# Tuning a nanobody against a bacterial cupin

The target is a bacterial cupin domain-containing protein, and the sequence used here may be just one domain of it. The binding site combines a short stretch of strand with nearby loops that carry both aromatic and acidic side chains.

Target: MIPIISAHSAKGAFFKVLATTEKSQVAVMTLEPGEDSGEGDIHTGDQVIYILEGEARVVVKDEEGIARKGDVTVIPAQSPHRIYNNVGATLFFLSFYSSPEY

Starting nanobody: EVQLVESGGGLVQAGGSLRLSCAASGFTLINARVTWYRQAPGKEREWVAAILVKGATFYADSVKGRFTISRDNSKNTVYLQMNSLKPEDTAVYYCNVRKLDDDNIMQRYWGQGTQVTVSS

Predicted complex (target, then binder):
């Protein structure tokens, strides 16, 4: 049986890796109101983000959008990006990296 | 005790070169992501260069071709070689380290910064 991992058990940590294989890495991030993912991020591979709770302002290169619970967005490889929580509720989201970044 | 210390800053004329160092003690830079940021007076801190866990490097457009980031694991140190310096590069340069702990939780470390001043 493959392990089943609770993403919500890791809520609260800024960033926690849940699983890593040769090709894949799954992590979660928690941002409180006014926080953001850091002062610029760039990855060698693609990053898929799935919003579990709250609302994210997702900035990729020169473009931005709002993602809410249940929304998915893909940040292409080698794209500078930053995720902001600009609302009054906790932002909690899952990240999938194709391939491991951490 | 855990420390991250930047060094190598100073005053240099435009066109000159400097090499910054970011040395870690109390933890290893193996499997760490290291990023250089800079902050000029009255401006927001900006991303400059990164070396990722597996060794890939990335640069802000404003420094591409002039700056090189590298890592020497035997010295537990990351370097930023800065060539063809411009007055616009004047800032306090900060080293940031992101590394997973034994529980797969990201730990973040900042140094105190080192001043780089480029005169015309």
């Amino acid at each position: 049986m493959i392990p089943i991992i609770s993403a919500h058990s890791a809520k609260g940590a800024f960033f926690k890796v849940l699983a890593t294989t040769e090709k894949s890495q799954v992590a979660v991030m928690t941002l409180e109101p006014g926080e953001d993912s850091g002062e610029g991020d760039i990855h060698t591979g693609d990053q898929v983000i799935y919003i579990l709770e709250g609302e994210a302002r997702v900035v990729v290169k020169d473009e931005e959008g709002i993602a809410r619970k249940g929304d998915v967005t893909v940040i292409p490889a080698q794209s500078p990006h930053r995720i902001y929580n600009n609302v009054g509720a906790t932002l909690f989201f899952l990240s999938f990296y194709s391939s491991p970044e951490y | 005790e855990v420390q991250l210390v930047e060094s190598g800053g100073g005053l240099v004329q435009a066109g000159g070169s400097l090499r910054l160092s970011c040395a870690a003690s109390g933890f290893t830079l193996i499997n760490a992501r290291v990023t250089w940021y800079r902050q000029a007076p009255g401006k927001e801190r900006e991303w400059v260069a990164a070396i990722l866990v597996k060794g890939a490097t990335f640069y802000a457009d404003s420094v591409k071709g002039r700056f090189t980031i590298s890592r020497d694991n035997s010295k537990n140190t990351v370097y930023l070689q800065m060539n063809s310096l411009k007055p616009e590069d004047t800032a306090v340069y900060y080293c940031n380290v992101r590394k997973l702990d034994d529980d797969n939780i990201m730990q973040r470390y900042w140094g105190q910064g080192t001043q780089v001043t480029v005169s015309s």

Residues are numbered sequentially along each chain, not by an antibody scheme. Every structure and binding effect here is predicted by computation, not measured.

At the start, the nanobody's CDR3 lies against target Phe14 through Val17, while CDR1, CDR2 and the framework meet the loop from Glu39 to Thr44. Each candidate is built on, and compared with, the best design so far, called the baseline. Mutations always refer to the nanobody.

1. What does I105V do in CDR3? Predicted binding stays about the same. Valine rests against target Lys16 just as isoleucine does, suggesting that the extra carbon matters little. Framework Arg45 also gains a salt bridge to target Glu39, with no evident benefit.

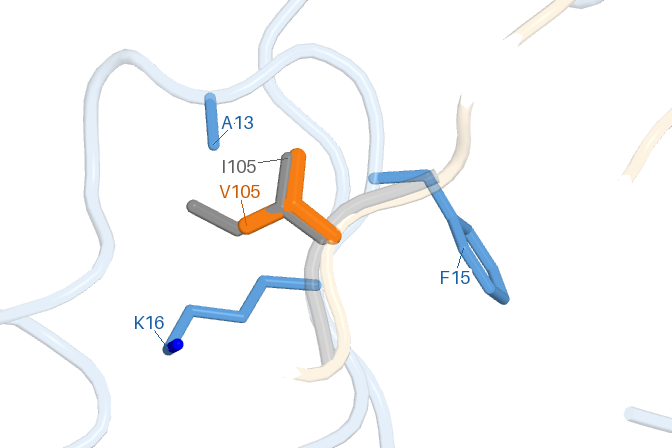
I105V beside target Ala13, Phe15 and Lys16, with the old side chain gray, the new one orange and target residues blue. These views use one predicted model apiece and draw its polar contacts as dashes; the text goes by what most predictions agree on, which may be fewer bonds.

2. How does F58Y fare in CDR2? The prediction hardly moves. Either ring sits against target Ile42, Thr44 and Gln78, and the added hydroxyl finds no steady hydrogen-bond partner.

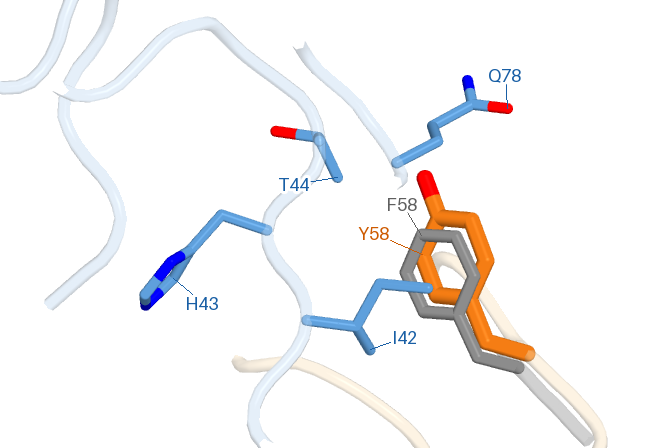
F58Y with target Ile42, His43, Thr44 and Gln78.

3. What happens with L100G in CDR3? The result is a large predicted loss. Leucine nestles among target Phe15, Val17 and Tyr102, whereas the glycine candidate cannot be placed reliably on the target. Removing the side chain probably empties a hydrophobic patch and may also loosen the loop.

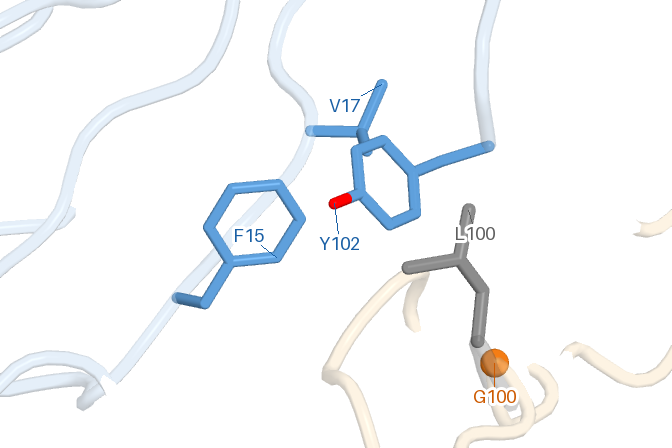
L100G with target Phe15, Val17 and Tyr102.

4. What about L52M in CDR2 together with N104G in CDR3? The pair gives a predicted loss. Residue 52 only grazes the target in either form. Gly104 keeps the backbone hydrogen bond to target Val17 but lacks asparagine's packing there, and nanobody Lys54 loses its bond to the backbone of target Pro100. Neither mutation can be blamed individually.

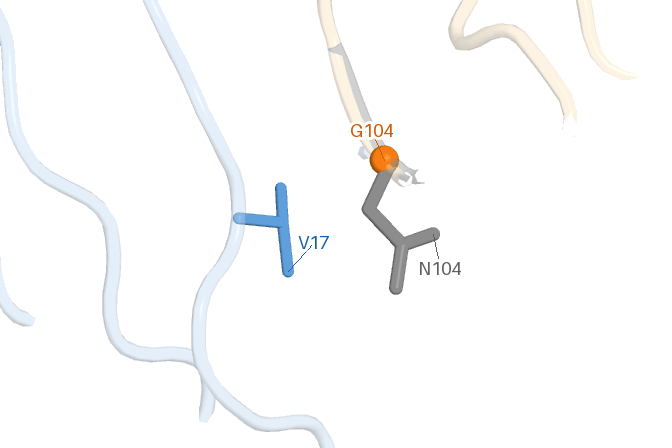
N104G beside target Val17.

5. How does L100K compare? It brings a predicted loss. Lysine touches target Tyr102 and hydrogen bonds to its backbone, but gives up leucine's contacts with Phe15 and Val17, plausibly because a charged tip suits that greasy surface poorly. Nanobody Lys54 and Asp103 also lose hydrogen bonds, although Arg33 gains a salt bridge to target Glu101.

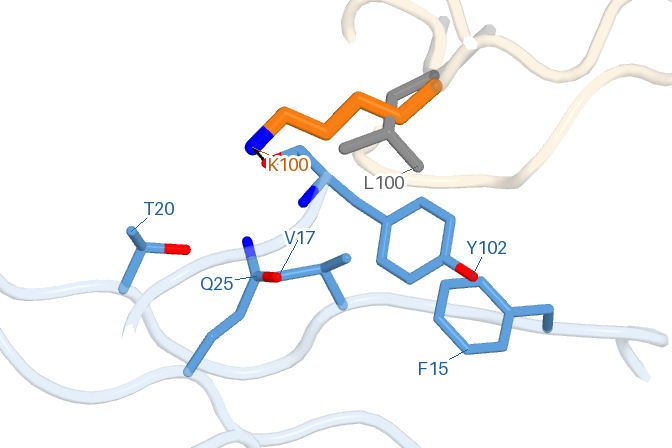
L100K with target Phe15, Val17, Thr20, Gln25 and Tyr102.

6. What follows from R98N in CDR3? Predicted binding is essentially unchanged. Arginine forms a salt bridge with target Asp41 and a hydrogen bond to the Ser37 backbone, while asparagine makes no lasting contact. Those bonds may be worth little overall, since polar groups must shed water to form them.

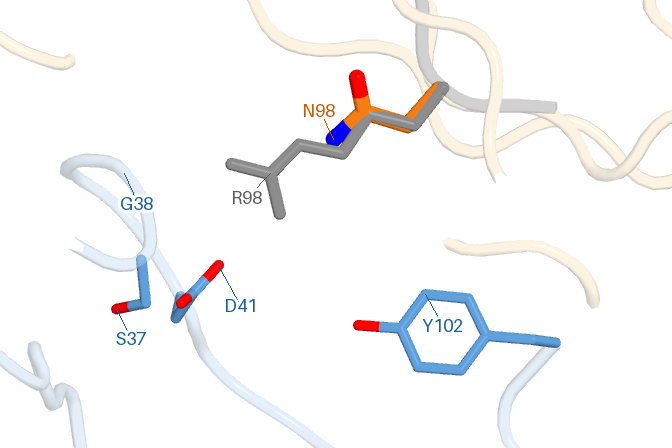
R98N with target Ser37, Gly38, Asp41 and Tyr102.

7. What if CDR3 takes both N104Y and M106W? A large predicted loss follows. In the baseline, Asn104 and Met106 pair backbone to backbone with target Val17 and Phe15, and methionine lies against Phe14, Phe15 and Tyr102. The candidate has no dependable binding pose. The bulky rings may disrupt this close fit, though either could be responsible.

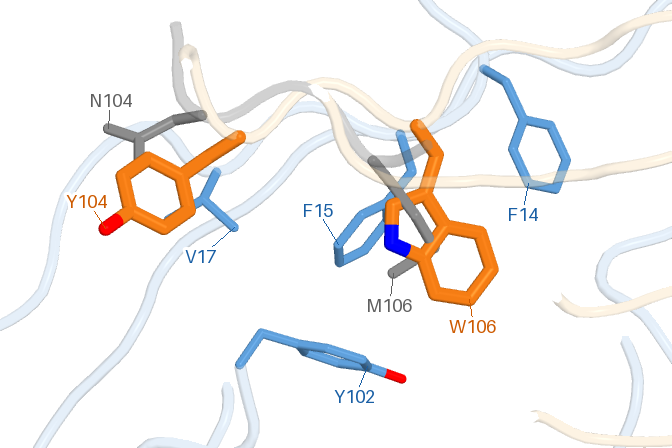
N104Y and M106W with target Phe14, Phe15, Val17 and Tyr102.

8. How do R98K and I105F work together? They yield a predicted gain and become the baseline. Lys98 keeps the salt bridge to target Asp41 but drops the bond to Ser37, while Phe105 extends the packing from target Lys16 to Ala13. Nanobody Arg33 and Arg45 gain salt bridges to target Glu101 and Glu39, respectively, and Lys54 loses its hydrogen bond. The ring's broader reach may help, but neither mutation is tested alone.

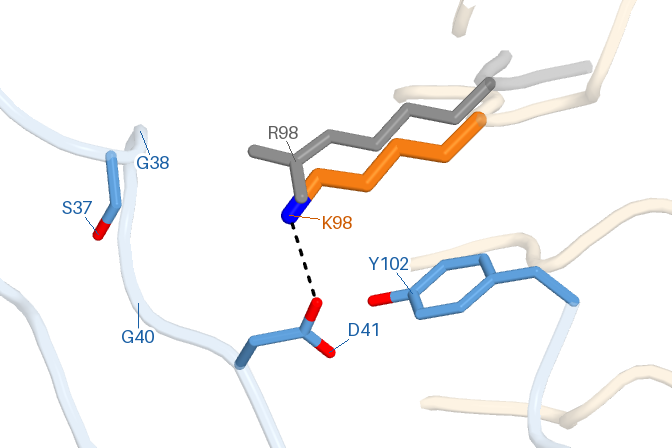
R98K with target Ser37, Gly38, Gly40, Asp41 and Tyr102.

9. What comes of combining K98H and M106S? The predicted loss is large. His98 trades the salt bridge with target Asp41 for contact with Tyr102. Ser106 still bonds to and touches target Phe15, but misses Phe14 and Tyr102. Framework Tyr37 also loses its bond to the target Glu39 backbone. Since R98N gives up the same salt bridge harmlessly, losing methionine is a plausible cause, though an unproven one.

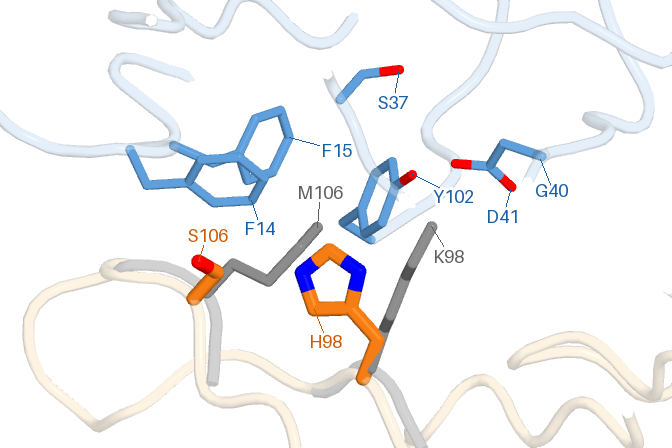
K98H and M106S with target Phe14, Phe15, Ser37, Gly40, Asp41 and Tyr102.

10. What does R108H do at the end of CDR3? It produces a predicted loss. Both side chains touch target Phe14, but with histidine present, nanobody Met106 no longer does. The longer arginine may help keep that ring and the methionine together.

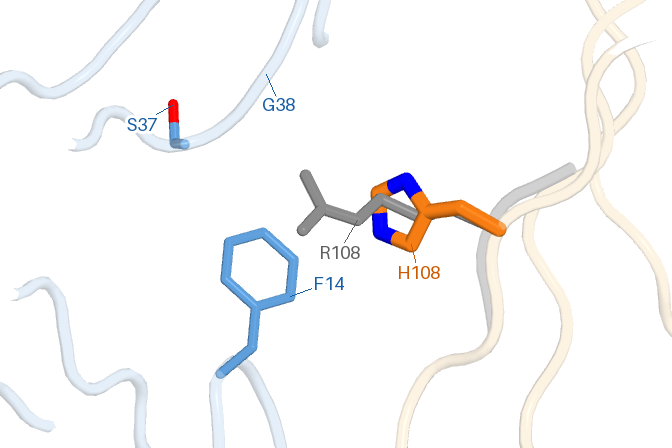
R108H with target Phe14, Ser37 and Gly38.

11. Where does L100V land? It is about level with the baseline in predicted binding. Valine holds on to target Val17 and Tyr102 while falling short of Phe15. Alongside the glycine and lysine results, this suggests that the position needs a hydrophobic side chain but allows some variation in size.

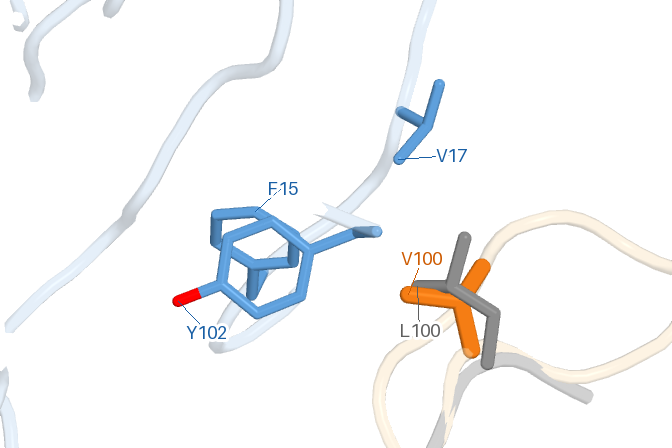
L100V with target Phe15, Val17 and Tyr102.

12. And F105W? The outcome is a predicted loss. Tryptophan retains target Ala13 and Lys16 and adds Ala10 and Phe15, while framework Tyr37 loses its bond to the target Glu39 backbone. The larger ring may nudge the nanobody out of position, so touching more of the target need not help.

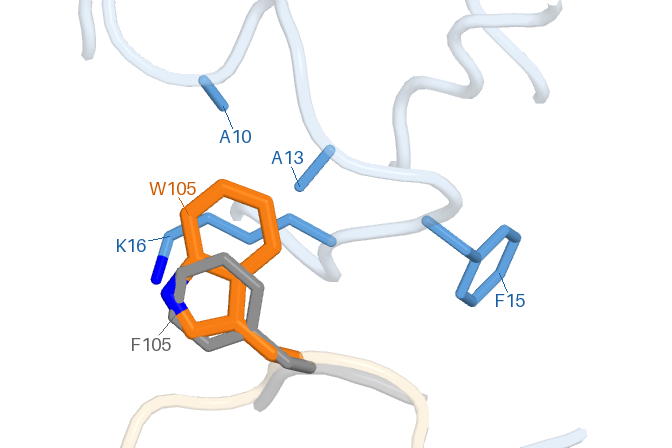
F105W with target Ala10, Ala13, Phe15 and Lys16.

13. What is the effect of N104T? This mutation causes a large predicted loss. The backbone bond to target Val17 survives, but the packing there goes. So do nanobody Asp103's bond to target Lys16 and Met106's contact with target Phe14. Asparagine accommodates turn shapes that branched threonine resists, so it may support the loop as well as touch the target.

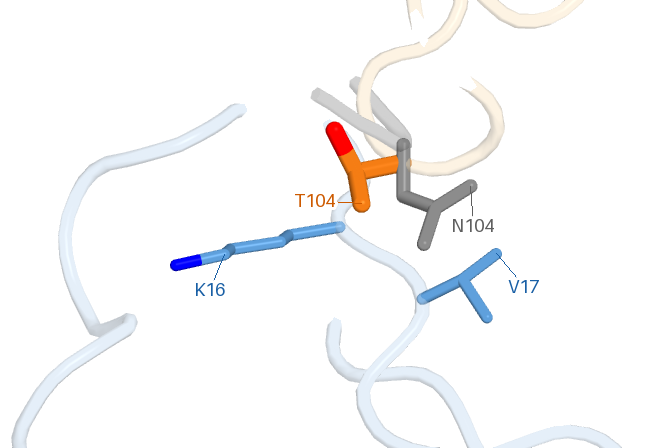
N104T with target Lys16 and Val17.

14. How does CDR1 respond to R33P? There is a predicted loss. The baseline's arginine forms salt bridges with target Asp41 and Glu101, bonds to the Ile42 backbone and leans on Tyr102. Proline, with no charge or hydrogen-bond donor, keeps only the Tyr102 contact. Nanobody Tyr37 and Met106 also lose contacts, and new packing by Leu52, Val53 and Lys98 apparently cannot compensate.

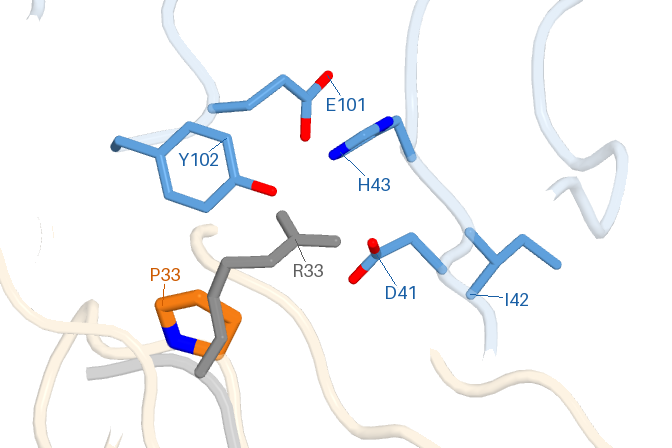
R33P with target Asp41, Ile42, His43, Glu101 and Tyr102.

15. What does F58H change? It delivers a predicted gain and joins the baseline. Histidine preserves the packing on target Ile42, Thr44 and Gln78 and adds a hydrogen bond to Gln78. Its ring nitrogens may be better placed than tyrosine's hydroxyl. The wider interface shifts too: nanobody Trp47 bonds to target Asp41 and Val53 meets target Tyr102, while Tyr37 and Arg45 lose polar links to target Glu39 and Leu100 leaves target Phe15.

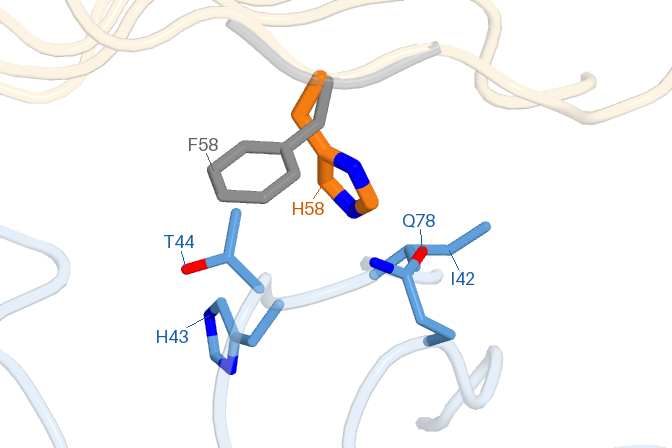
F58H with target Ile42, His43, Thr44 and Gln78, the old nanobody overlaid on the new pose.

16. What happens with Y59W in CDR2? A predicted gain results, and the mutation is kept. Tyr59 has no stable target contact, whereas Trp59 bonds to target Gln78 through its backbone, and nanobody Leu52 settles against target Thr44. The new ring does not itself pack on the target, so its effect is probably indirect, perhaps through the positioning of CDR2.

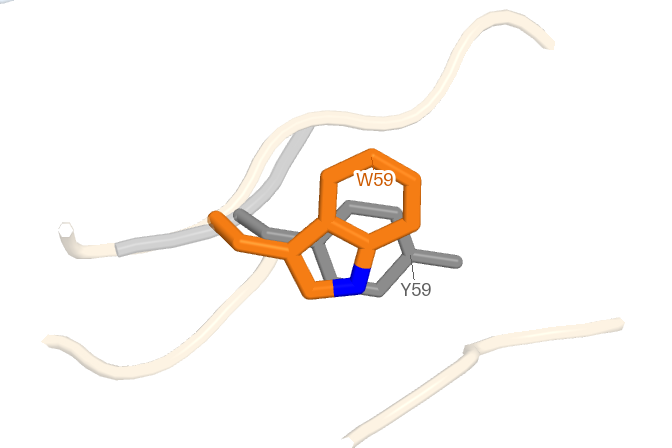
Close-up of Y59W, with no target residue near enough to be drawn.

The best design overall carries F58H, Y59W, R98K and I105F. It shows a large predicted gain over the start, and its interface is modelled with confidence. In this complex, His58 hydrogen bonds to the backbone of target Ile42, while Trp59 supplies the link to Gln78.

Final nanobody: EVQLVESGGGLVQAGGSLRLSCAASGFTLINARVTWYRQAPGKEREWVAAILVKGATHWADSVKGRFTISRDNSKNTVYLQMNSLKPEDTAVYYCNVKKLDDDNFMQRYWGQGTQVTVSS

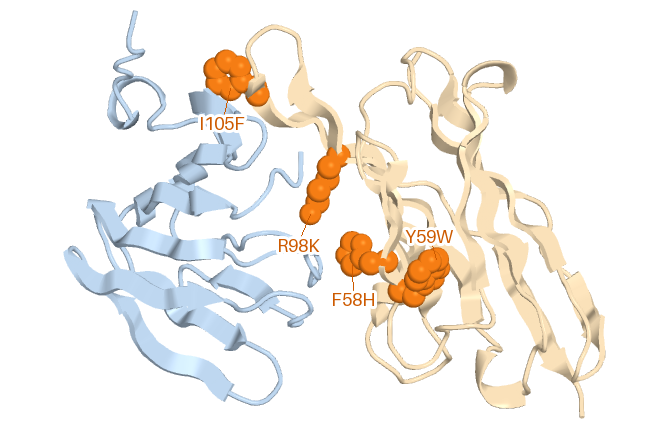
The final complex, with the target pale blue, the nanobody pale orange and side chains that differ from the start as orange spheres.

So what does this target want? Along its strand, the predictions favor a CDR3 that pairs backbone to backbone with Phe15 and Val17. On the nanobody, that goes with asparagine at 104, methionine at 106, leucine or valine at 100, and arginine at 108 beside target Phe14. Phenylalanine at 105 is favored, at least in company with Lys98.

Across the target's loops, the predictions favor nanobody Arg33 facing Asp41 and Glu101, a compact polar ring at 58 by Ile42 and Thr44, and tryptophan at 59. The charge at 98 appears less important. They argue against glycine or lysine at 100, threonine at 104, tryptophan at 105, histidine at 108 and proline at 33. Making 106 much smaller or bulkier also looks risky, although that evidence comes only from paired mutations.